Target, a DUF1871 domain-containing protein from Planctomycetaceae (possibly one domain of it): MKLNIENRKYEFVLRSLHERWDPIGIYSEDAPYDEYARYASGVIKLLELGSQVNEIYDYLFSVETLSIGLKGDPKRTLEFAEWIKDSYSDEFK

Starting antibody Fv, with heavy (HC) and light (LC) variable domains: VH: EVQLVESGGGLVQPGGSLRLSCAASGFTLAPYGMHWVRQAPGKGLEWVASIILVEDSIYYADSVKGRFTISADTSKNTAYLQMNSLRAEDTAVYYCARGLPVIVFIYWGQGTLVTVSS VL: DIQMTQSPSSLSASVGDRVTITCRASQSIDYKLAWYQQKPGKAPKLLIYSATTLQSGVPSRFSGSRSGTDFTLTISSLQPEDFATYYCQQFFNNTATFGQGTKVEIK

Co-folded model of the target and the binder:
Amino acid sequence: MKLNIENRKYEFVLRSLHERWDPIGIYSEDAPYDEYARYASGVIKLLELGSQVNEIYDYLFSVETLSIGLKGDPKRTLEFAEWIKDSYSDEFK
Amino acid sequence: EVQLVESGGGLVQPGGSLRLSCAASGFTLAPYGMHWVRQAPGKGLEWVASIILVEDSIYYADSVKGRFTISADTSKNTAYLQMNSLRAEDTAVYYCARGLPVIVFIYWGQGTLVTVSS
Amino acid sequence: DIQMTQSPSSLSASVGDRVTITCRASQSIDYKLAWYQQKPGKAPKLLIYSATTLQSGVPSRFSGSRSGTDFTLTISSLQPEDFATYYCQQFFNNTATFGQGTKVEIK
Repeated sequence: MKLNIENRKYEFVLRSLHERWDPIGIYSEDAPYDEYARYASGVIKLLELGSQVNEIYDYLFSVETLSIGLKGDPKRTLEFAEWIKDSYSDEFK
Repeated sequence: EVQLVESGGGLVQPGGSLRLSCAASGFTLAPYGMHWVRQAPGKGLEWVASIILVEDSIYYADSVKGRFTISADTSKNTAYLQMNSLRAEDTAVYYCARGLPVIVFIYWGQGTLVTVSS
Repeated sequence: DIQMTQSPSSLSASVGDRVTITCRASQSIDYKLAWYQQKPGKAPKLLIYSATTLQSGVPSRFSGSRSGTDFTLTISSLQPEDFATYYCQQFFNNTATFGQGTKVEIK
């Protein structure tokens, strides 16, 4: 397994999407990290560009409602967007 | 507030070229999809092109592939549609729209008219 | 490639009427359909996305439904501001196709 900074960033965001956001509710400790994998690169790109919380939220809410097809949970998704922006910054300073 | 302002429309002869601009304010382009949708006079809506910056993706309708190029300049917060080899059937009001990582159109500009006529 | 057949092409209705507009996709598009309203001289406005979900700020008299490849926009009690042209639009497979539109006119 590669341990370079790119792989660490990807793994961090991928795990965060499943463990802390999980709008479908499919995460368990034994579940594979594959349901939200296609969105991890987009989230990383927004974080690396220094995007504001509302911009990260808009992306995630669009994923939730348009790509996945859920009604969406604005409060949870905004809270996650706030959390991932802060946590990513702290983790990869 | 989100605003989209199209410019660059006008009268052009068949075979000619135009570049349309869509100046965005109230948001930055990177998290969003930017799209062009056109409407011929008295006709319905037709999707033209999309650029989804967060996914590094560009898509075109078959009717414009090879003739039109969508692009964006994040430093100017502006999307563009370069239209080459214009035909009479390209005559339409061209709207830019902001969408999401899918091709759905949430915010729209007021449109710019392109007329392709001798 | 994906065709959206919208019907009717026009209809006349009175304020208070229940109005139903349909779109049929030429293949499965799952839930990936949007509905737009357009008034003369104005840009379209998104009403419904993902077949059934109201966009923020859209009145609750608008609703969407799906049965297989058949999609329906319903206005439960037509209001004066609802006279417009309505379009469905699929967003499956990184393409977009609009239906031909339905003009809702005052009776």

The site is largely helical, running from Tyr39 to Ile68, with loop residues Ser51, Gly69 and Lys71. Numbering is sequential along each chain, and residues without an HC or LC prefix are the target's. All structures and binding effects here are computed, not measured.

At the start, HC CDR1 meets Leu46, Glu55 and Asp58. HC CDR2 forms a salt bridge with Lys45 and lies against Gly42, Leu46 and Tyr59. HC CDR3 covers Tyr59, Ser62 and Leu66, while the LC also contacts Leu66 and hydrogen bonds to the nearby backbone. Each design is built on the best design so far and compared with it.

## Design 1: HC P31L

Under HC P31L, predicted binding is impaired. HC Pro31, in CDR1, rests against Leu46 and Glu55, and with leucine the complex cannot be modelled reliably. The longer side chain may be too bulky here. Proline stays.

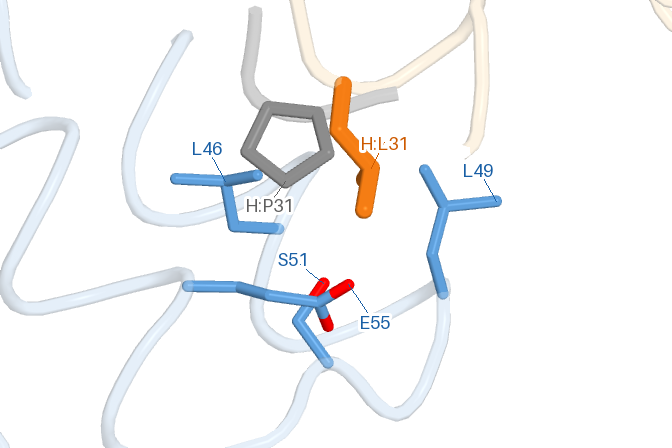
HC P31L near target Leu46, Leu49, Ser51 and Glu55, with the old side chain gray, the new one orange and target residues blue. Throughout, dashed lines are the polar contacts of just the one model drawn; only those that persist from model to model count as bonds in the text.

## Design 2: LC Y31E

The mutation is LC Y31E, and the computed outcome is essentially no change. LC Tyr31, in CDR1, hydrogen bonds to the backbone of Ser67 and Ile68 and leans on Gly69. Glutamate only grazes Gly69, but LC Lys32 gains a hydrogen bond to the Leu66 backbone, which may compensate. The mutation is not kept.

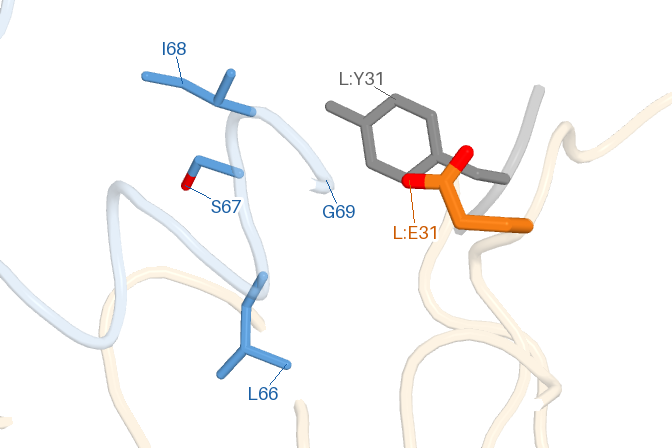
LC Y31E beside target Leu66, Ser67, Ile68 and Gly69.

## Design 3: HC P31S

The modelled interaction between the target and the HC P31S variant benefits greatly. Serine gives up proline's contact with Leu46, stays against Glu55, and hydrogen bonds to Ser51 and Glu55. HC Leu100 also picks up Asp58. A small hydroxyl side chain seems to satisfy polar partners that proline cannot, without leucine's bulk. This becomes the best design so far.

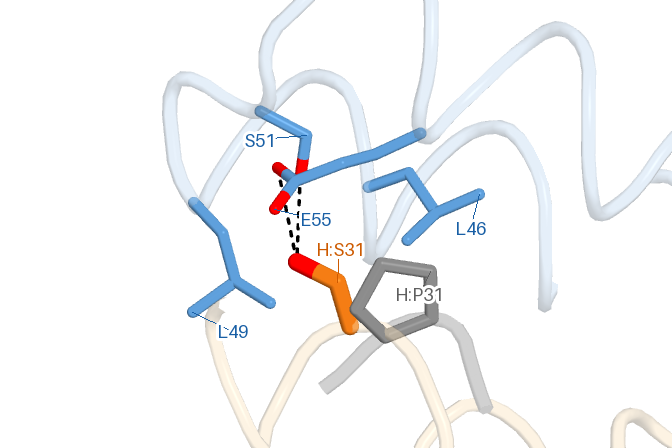
HC P31S with target Leu46, Leu49, Ser51 and Glu55.

## Design 4: LC Y31N

LC Y31N is predicted to make the antibody bind worse. In the current background LC Tyr31 no longer holds a steady target contact, and asparagine just brushes Gly69. These contacts do not explain the decline. Tyrosine stays.

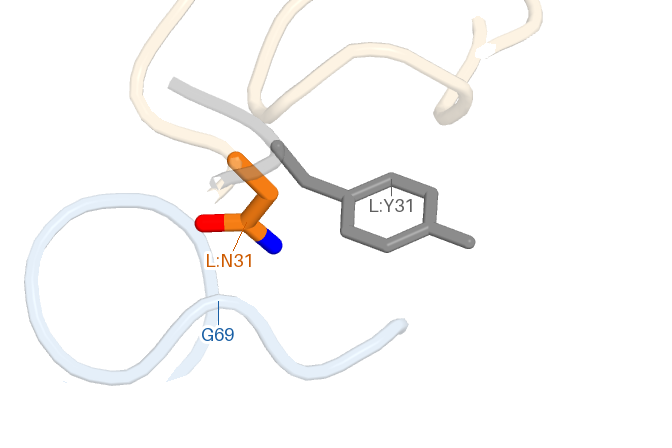
LC Y31N next to target Gly69.

## Design 5: HC L100V

Were the binder to take on HC L100V, the expected result would be improved binding. HC Leu100, in CDR3, lies against Asp58 and Ser62, whereas valine makes a hydrogen bond to Ser62 through its backbone. The shorter side chain may let the loop settle better against this polar part of the helix. The mutation is carried forward.

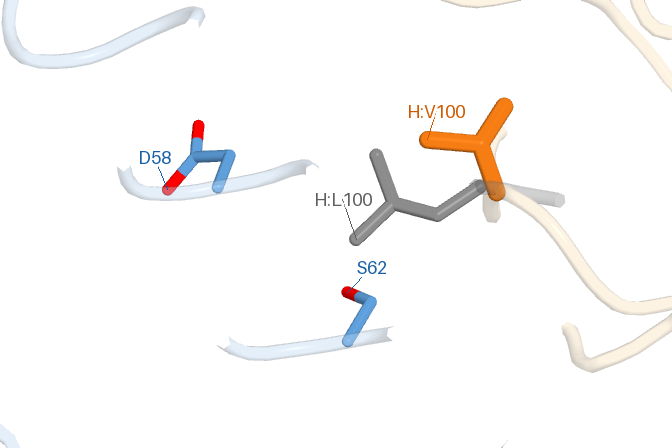
HC L100V with target Asp58 and Ser62.

## Design 6: HC S57N/LC D30G

With HC S57N/LC D30G installed, the antibody is predicted to be an inferior binder. Neither position, in HC CDR2 and LC CDR1, contacts the target steadily before or after. The HC Val100 bond to Ser62 disappears, so the effect may be indirect, and it cannot be assigned to either mutation. Both are dropped.

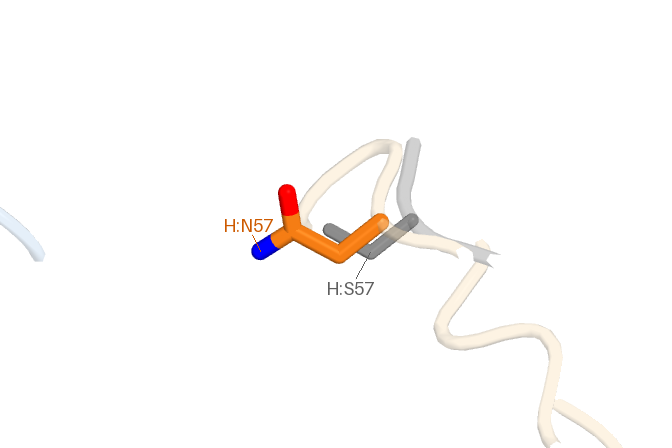
HC S57N, with no target residue close enough to be drawn.

## Design 7: HC A30G

Modelled binding is impaired under HC A30G. Alanine and glycine alike only skim Leu49, but the hydrogen bonds from HC Glu55 to Tyr59 and from HC Val100 to Ser62 are lost. Glycine may loosen CDR1 and disturb the adjacent loops. Alanine stays.

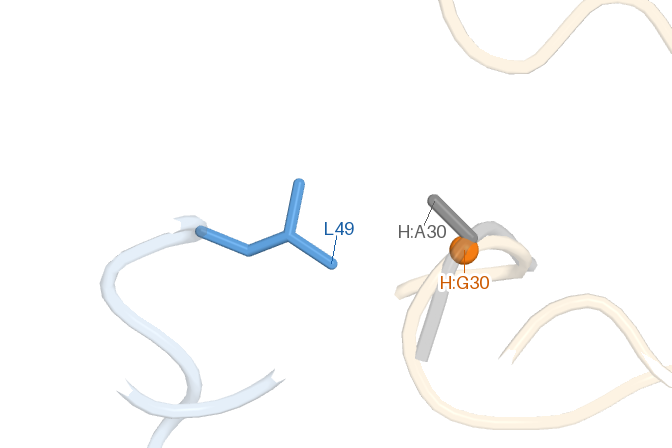
HC A30G near target Leu49.

## Design 8: HC S31D

HC S31D is introduced, and the outcome is a steep decline in predicted binding. Serine hydrogen bonds to Ser51 and Glu55, while aspartate yields no dependable model of the complex. A negative charge beside Glu55 is probably repelled, so polarity alone seems insufficient. Serine stays.

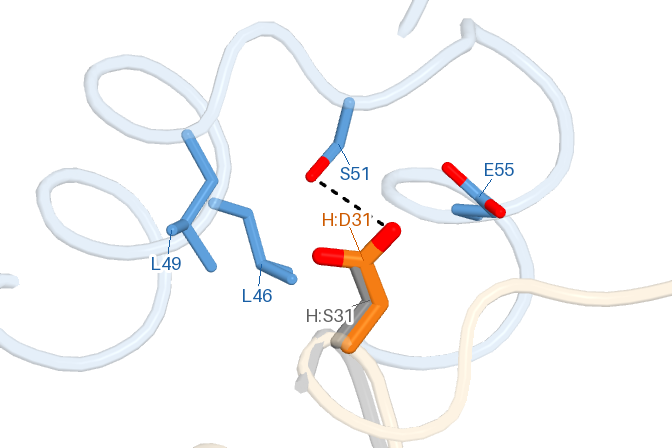
HC S31D among target Leu46, Leu49, Ser51 and Glu55.

## Design 9: HC D56E/LC S50G

The computed interaction with the HC D56E/LC S50G variant suffers badly. Glutamate preserves the CDR2 salt bridge to Lys45, but glycine in LC CDR2 loses serine's hydrogen bond to the Thr65 backbone and only grazes Leu66. HC Glu55 leaves Tyr59, and HC Val100 trades its hydrogen bond for packing against Asp58 and Ser62. Either the longer acid or the missing hydroxyl could be responsible. Neither mutation is kept.

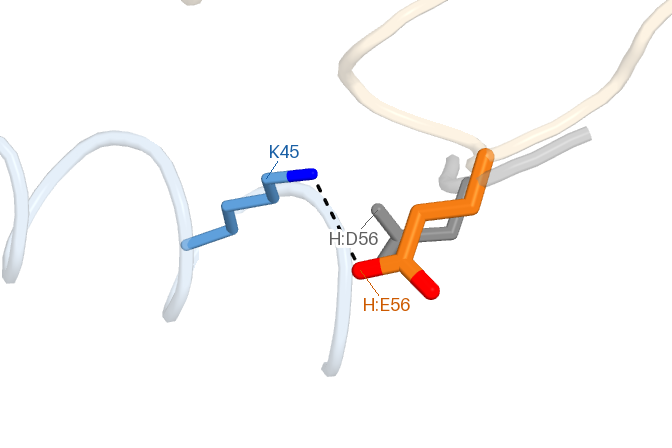
HC D56E opposite target Lys45.

## Design 10: LC F91S

LC F91S makes the antibody a worse binder in the prediction. LC Phe91, in CDR3, sits against Leu66, and serine makes no steady contact. HC Val104 moves onto Leu66, while HC Pro101 loses Ser62 and HC Val100 merely touches it. The ring probably gives Leu66 hydrophobic cover that a small polar residue cannot. Phenylalanine stays.

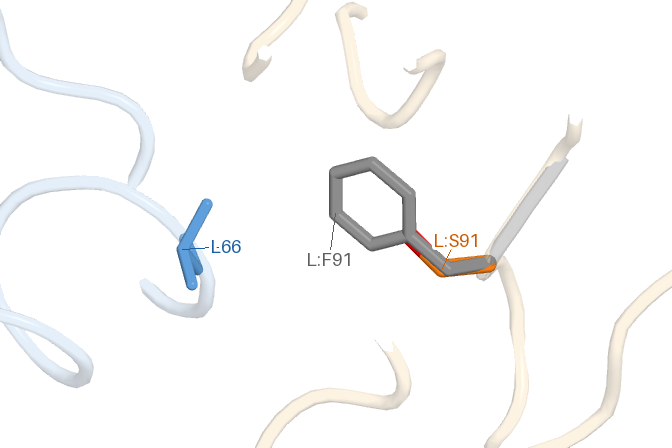
LC F91S beside target Leu66.

## Design 11: HC L53A/HC V104L

Adopting HC L53A/HC V104L would bring a predicted loss of binding. In CDR2, the backbone hydrogen bond from HC Leu53 to Lys45 fades to a glancing contact, HC Val54 leaves Gly42, and HC Glu55 stops packing against Tyr59. In CDR3, HC Val104 has no steady contact and leucine scarcely reaches Leu66. HC Leu53 may help shape its loop, though the mutations are not separated. Both are dropped.

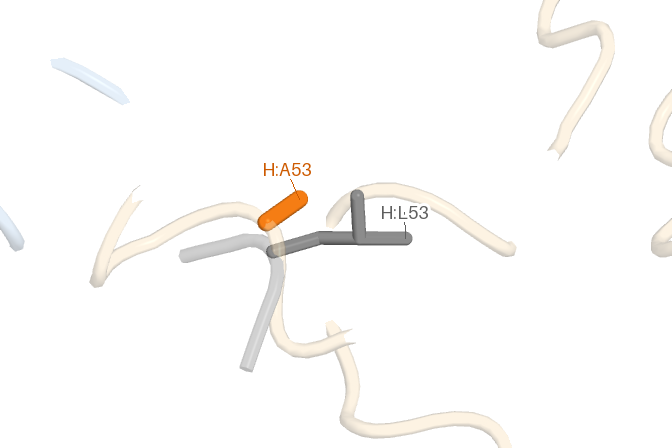
HC L53A, with no target residue near enough to appear.

## Design 12: LC Y49F

With LC Y49F in place, the binder is expected to be inferior. The framework residue LC Tyr49 lies against Leu66, and phenylalanine touches both Thr65 and Leu66. HC Val100 keeps contact with Ser62 but loses its hydrogen bond. The contacts do not clearly show why removing the hydroxyl costs anything. Tyrosine stays.

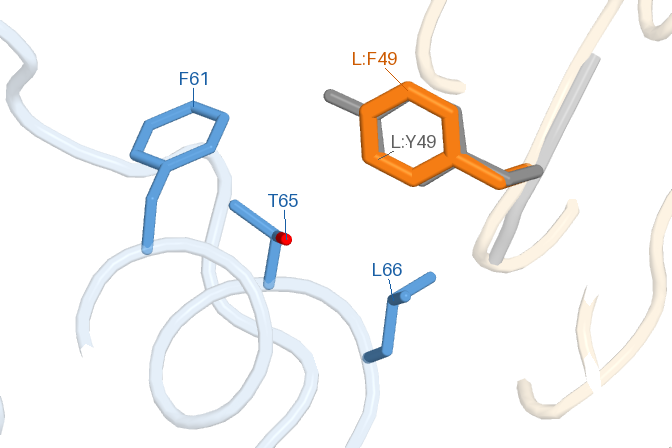
LC Y49F with target Phe61, Thr65 and Leu66.

## Design 13: HC S31Y/LC Y49D

Under HC S31Y/LC Y49D, predicted binding is severely impaired, and no trustworthy pose emerges. A large ring replaces the serine that bonds to Ser51 and Glu55, and a charge replaces the ring against Leu66. Crowding at the first position and lost hydrophobic cover at the second are both plausible causes. Neither mutation is kept.

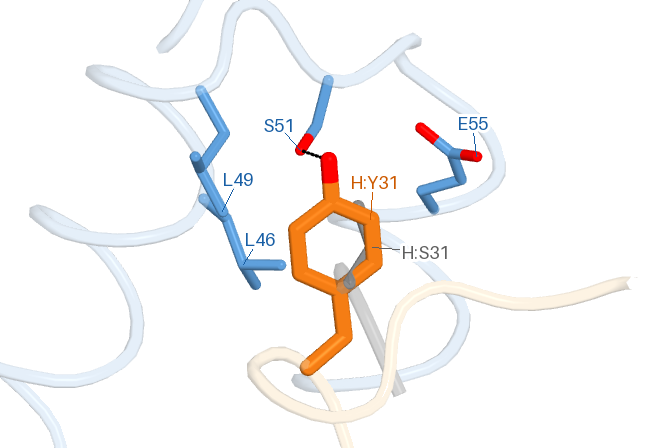
HC S31Y near target Leu46, Leu49, Ser51 and Glu55.

## Design 14: HC V54G/LC Y49T

The change is HC V54G/LC Y49T, and the computed outcome is a large decline. The antibody can no longer be placed with confidence. Glycine removes the CDR2 side chain that fits against Gly42, Leu46 and Tyr59, and threonine removes the ring beside Leu66. Both probably reduce hydrophobic packing, in unknown shares, and both are discarded.

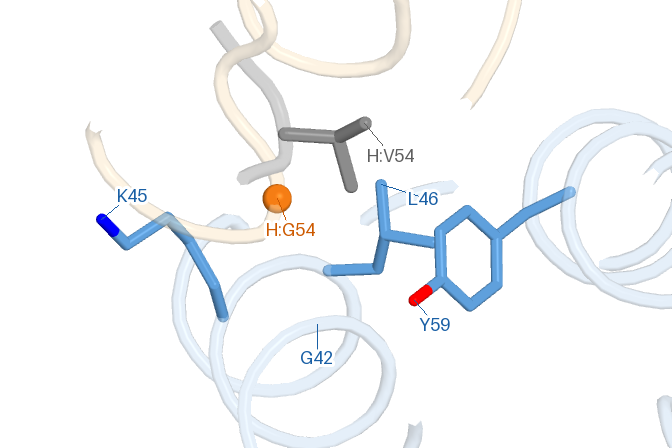
HC V54G with target Gly42, Lys45, Leu46 and Tyr59.

## Design 15: HC D56K

The predicted interaction with the HC D56K variant suffers greatly. The salt bridge to Lys45 gives way to a marginal contact between like charges. HC Glu55 loses Tyr59 and HC Val100 loses its hydrogen bond, although HC CDR3 gains packing against Ser62 and Leu66. Repulsion from Lys45 is the likely cause. Aspartate stays.

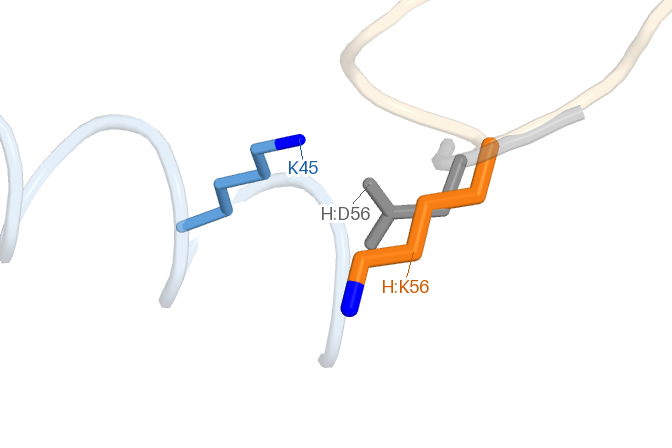
HC D56K opposite target Lys45.

## Design 16: HC P101N/LC Y31N

HC P101N/LC Y31N is predicted to make the antibody bind better. HC Pro101, in CDR3, rests against Tyr59, Ser62 and Val63. Asparagine keeps Tyr59 and hydrogen bonds to Ser62 and Ser67, whose hydroxyls suit an amide. LC Asn31 bonds to the Gly69 backbone, where tyrosine had no steady contact.

HC Val100 now lies against Tyr59 and Ser62 without its backbone bond, which is apparently dispensable. HC Ser31 loses its bond to Glu55, and HC Val54 leaves Gly42. LC Y31N alone was unfavorable in an earlier background, so the gain may come from HC P101N or from the combination. Both are carried forward.

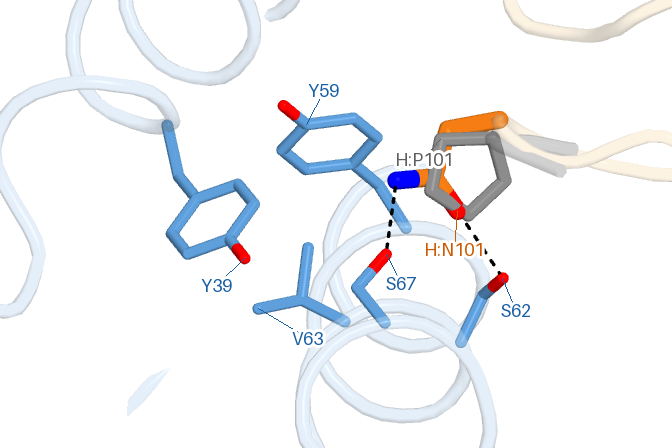
HC P101N with target Tyr39, Tyr59, Ser62, Val63 and Ser67.

## Design 17: HC N101Y

Were the binder to take on HC N101Y, a large loss of binding would be expected. Tyrosine spreads across Tyr39, Tyr59, Val63 and Ser67 but forfeits the hydrogen bonds to both serines. HC Ser31 regains its Glu55 bond and HC Val54 returns to Gly42, while HC Glu55 stops packing against Tyr59. Compact size and polar pairing seem to matter more here than contact area. Asparagine stays.

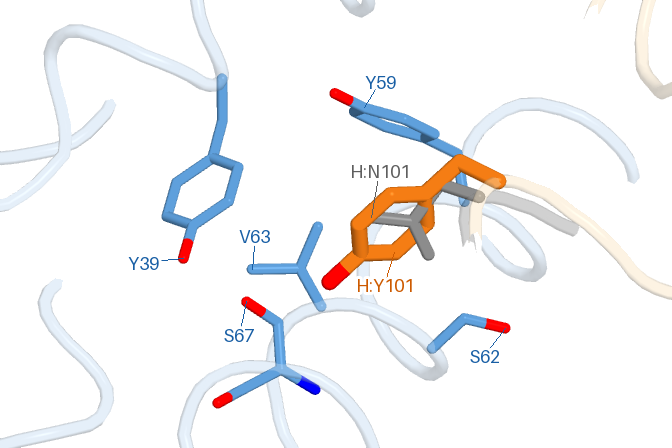
HC N101Y among target Tyr39, Tyr59, Ser62, Val63 and Ser67.

## Design 18: HC N101D/HC V104L

With HC N101D/HC V104L installed, the binder is modelled as inferior. Aspartate keeps the Tyr59 contact and the bonds to Ser62 and Ser67, and leucine meets Leu66 as valine now does. LC Tyr49 loses touch with Thr65. Such similar contacts explain little: partly burying a charge may be costly, or leucine may crowd the Leu66 patch. Both mutations are dropped.

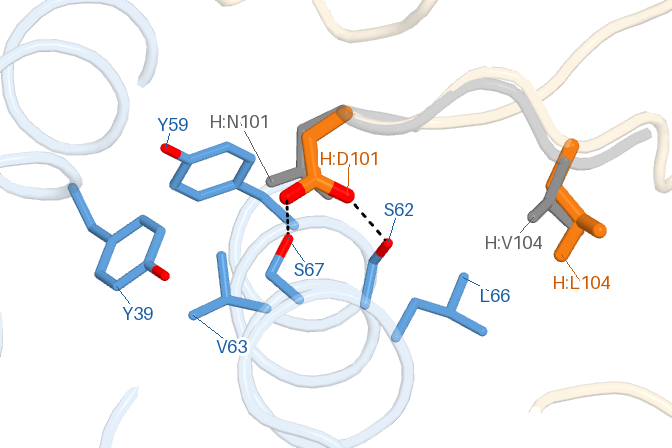
HC N101D/HC V104L with target Tyr39, Tyr59, Ser62, Val63, Leu66 and Ser67.

## The best design overall

Design 16 is the best, carrying HC P31S/HC L100V/HC P101N/LC Y31N. It is predicted to bind far better than the start, with a confidently modelled interface.

Final sequence: VH: EVQLVESGGGLVQPGGSLRLSCAASGFTLASYGMHWVRQAPGKGLEWVASIILVEDSIYYADSVKGRFTISADTSKNTAYLQMNSLRAEDTAVYYCARGVNVIVFIYWGQGTLVTVSS VL: DIQMTQSPSSLSASVGDRVTITCRASQSIDNKLAWYQQKPGKAPKLLIYSATTLQSGVPSRFSGSRSGTDFTLTISSLQPEDFATYYCQQFFNNTATFGQGTKVEIK

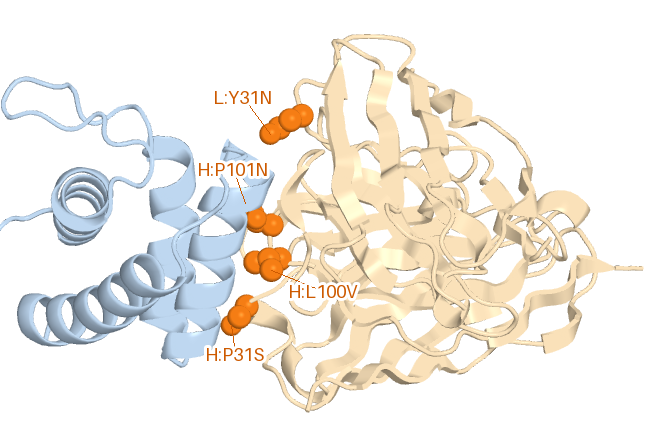
The final complex, with the target pale blue, the binder pale orange and side chains that differ from the start as orange spheres.

## What the target wants

Around Ser51 and Glu55, the predictions favor a small, neutral hydrogen-bonding residue at HC 31, with serine giving the largest gain. HC Thr28 and HC Tyr32 add bonds to Glu55 and Asp58. Lys45 favors an acid at HC 56, preferably the original aspartate, alongside the backbone bond from HC Leu53. HC Val54 supplies hydrophobic contact with Leu46 and Tyr59, and HC Glu55 hydrogen bonds to Tyr59.

At the center, the predictions favor compact side chains: valine at HC 100 against Tyr59 and Ser62, and asparagine at HC 101 between Ser62 and Ser67. Leu66 is best served by a hydrophobic surround of HC Val102, HC Val104, LC Tyr49 and LC Phe91. Beyond it, LC Ser50, LC Lys32 and LC Asn31 bond to the backbone of Thr65, Ser67 and Gly69, though the value of LC Asn31 depends on context.

The predictions disfavor bulk or negative charge at HC 31, positive charge at HC 56, a large ring at HC 101, and replacing either LC aromatic beside Leu66. Every design that introduces glycine also fares worse, although only HC A30G tests this alone.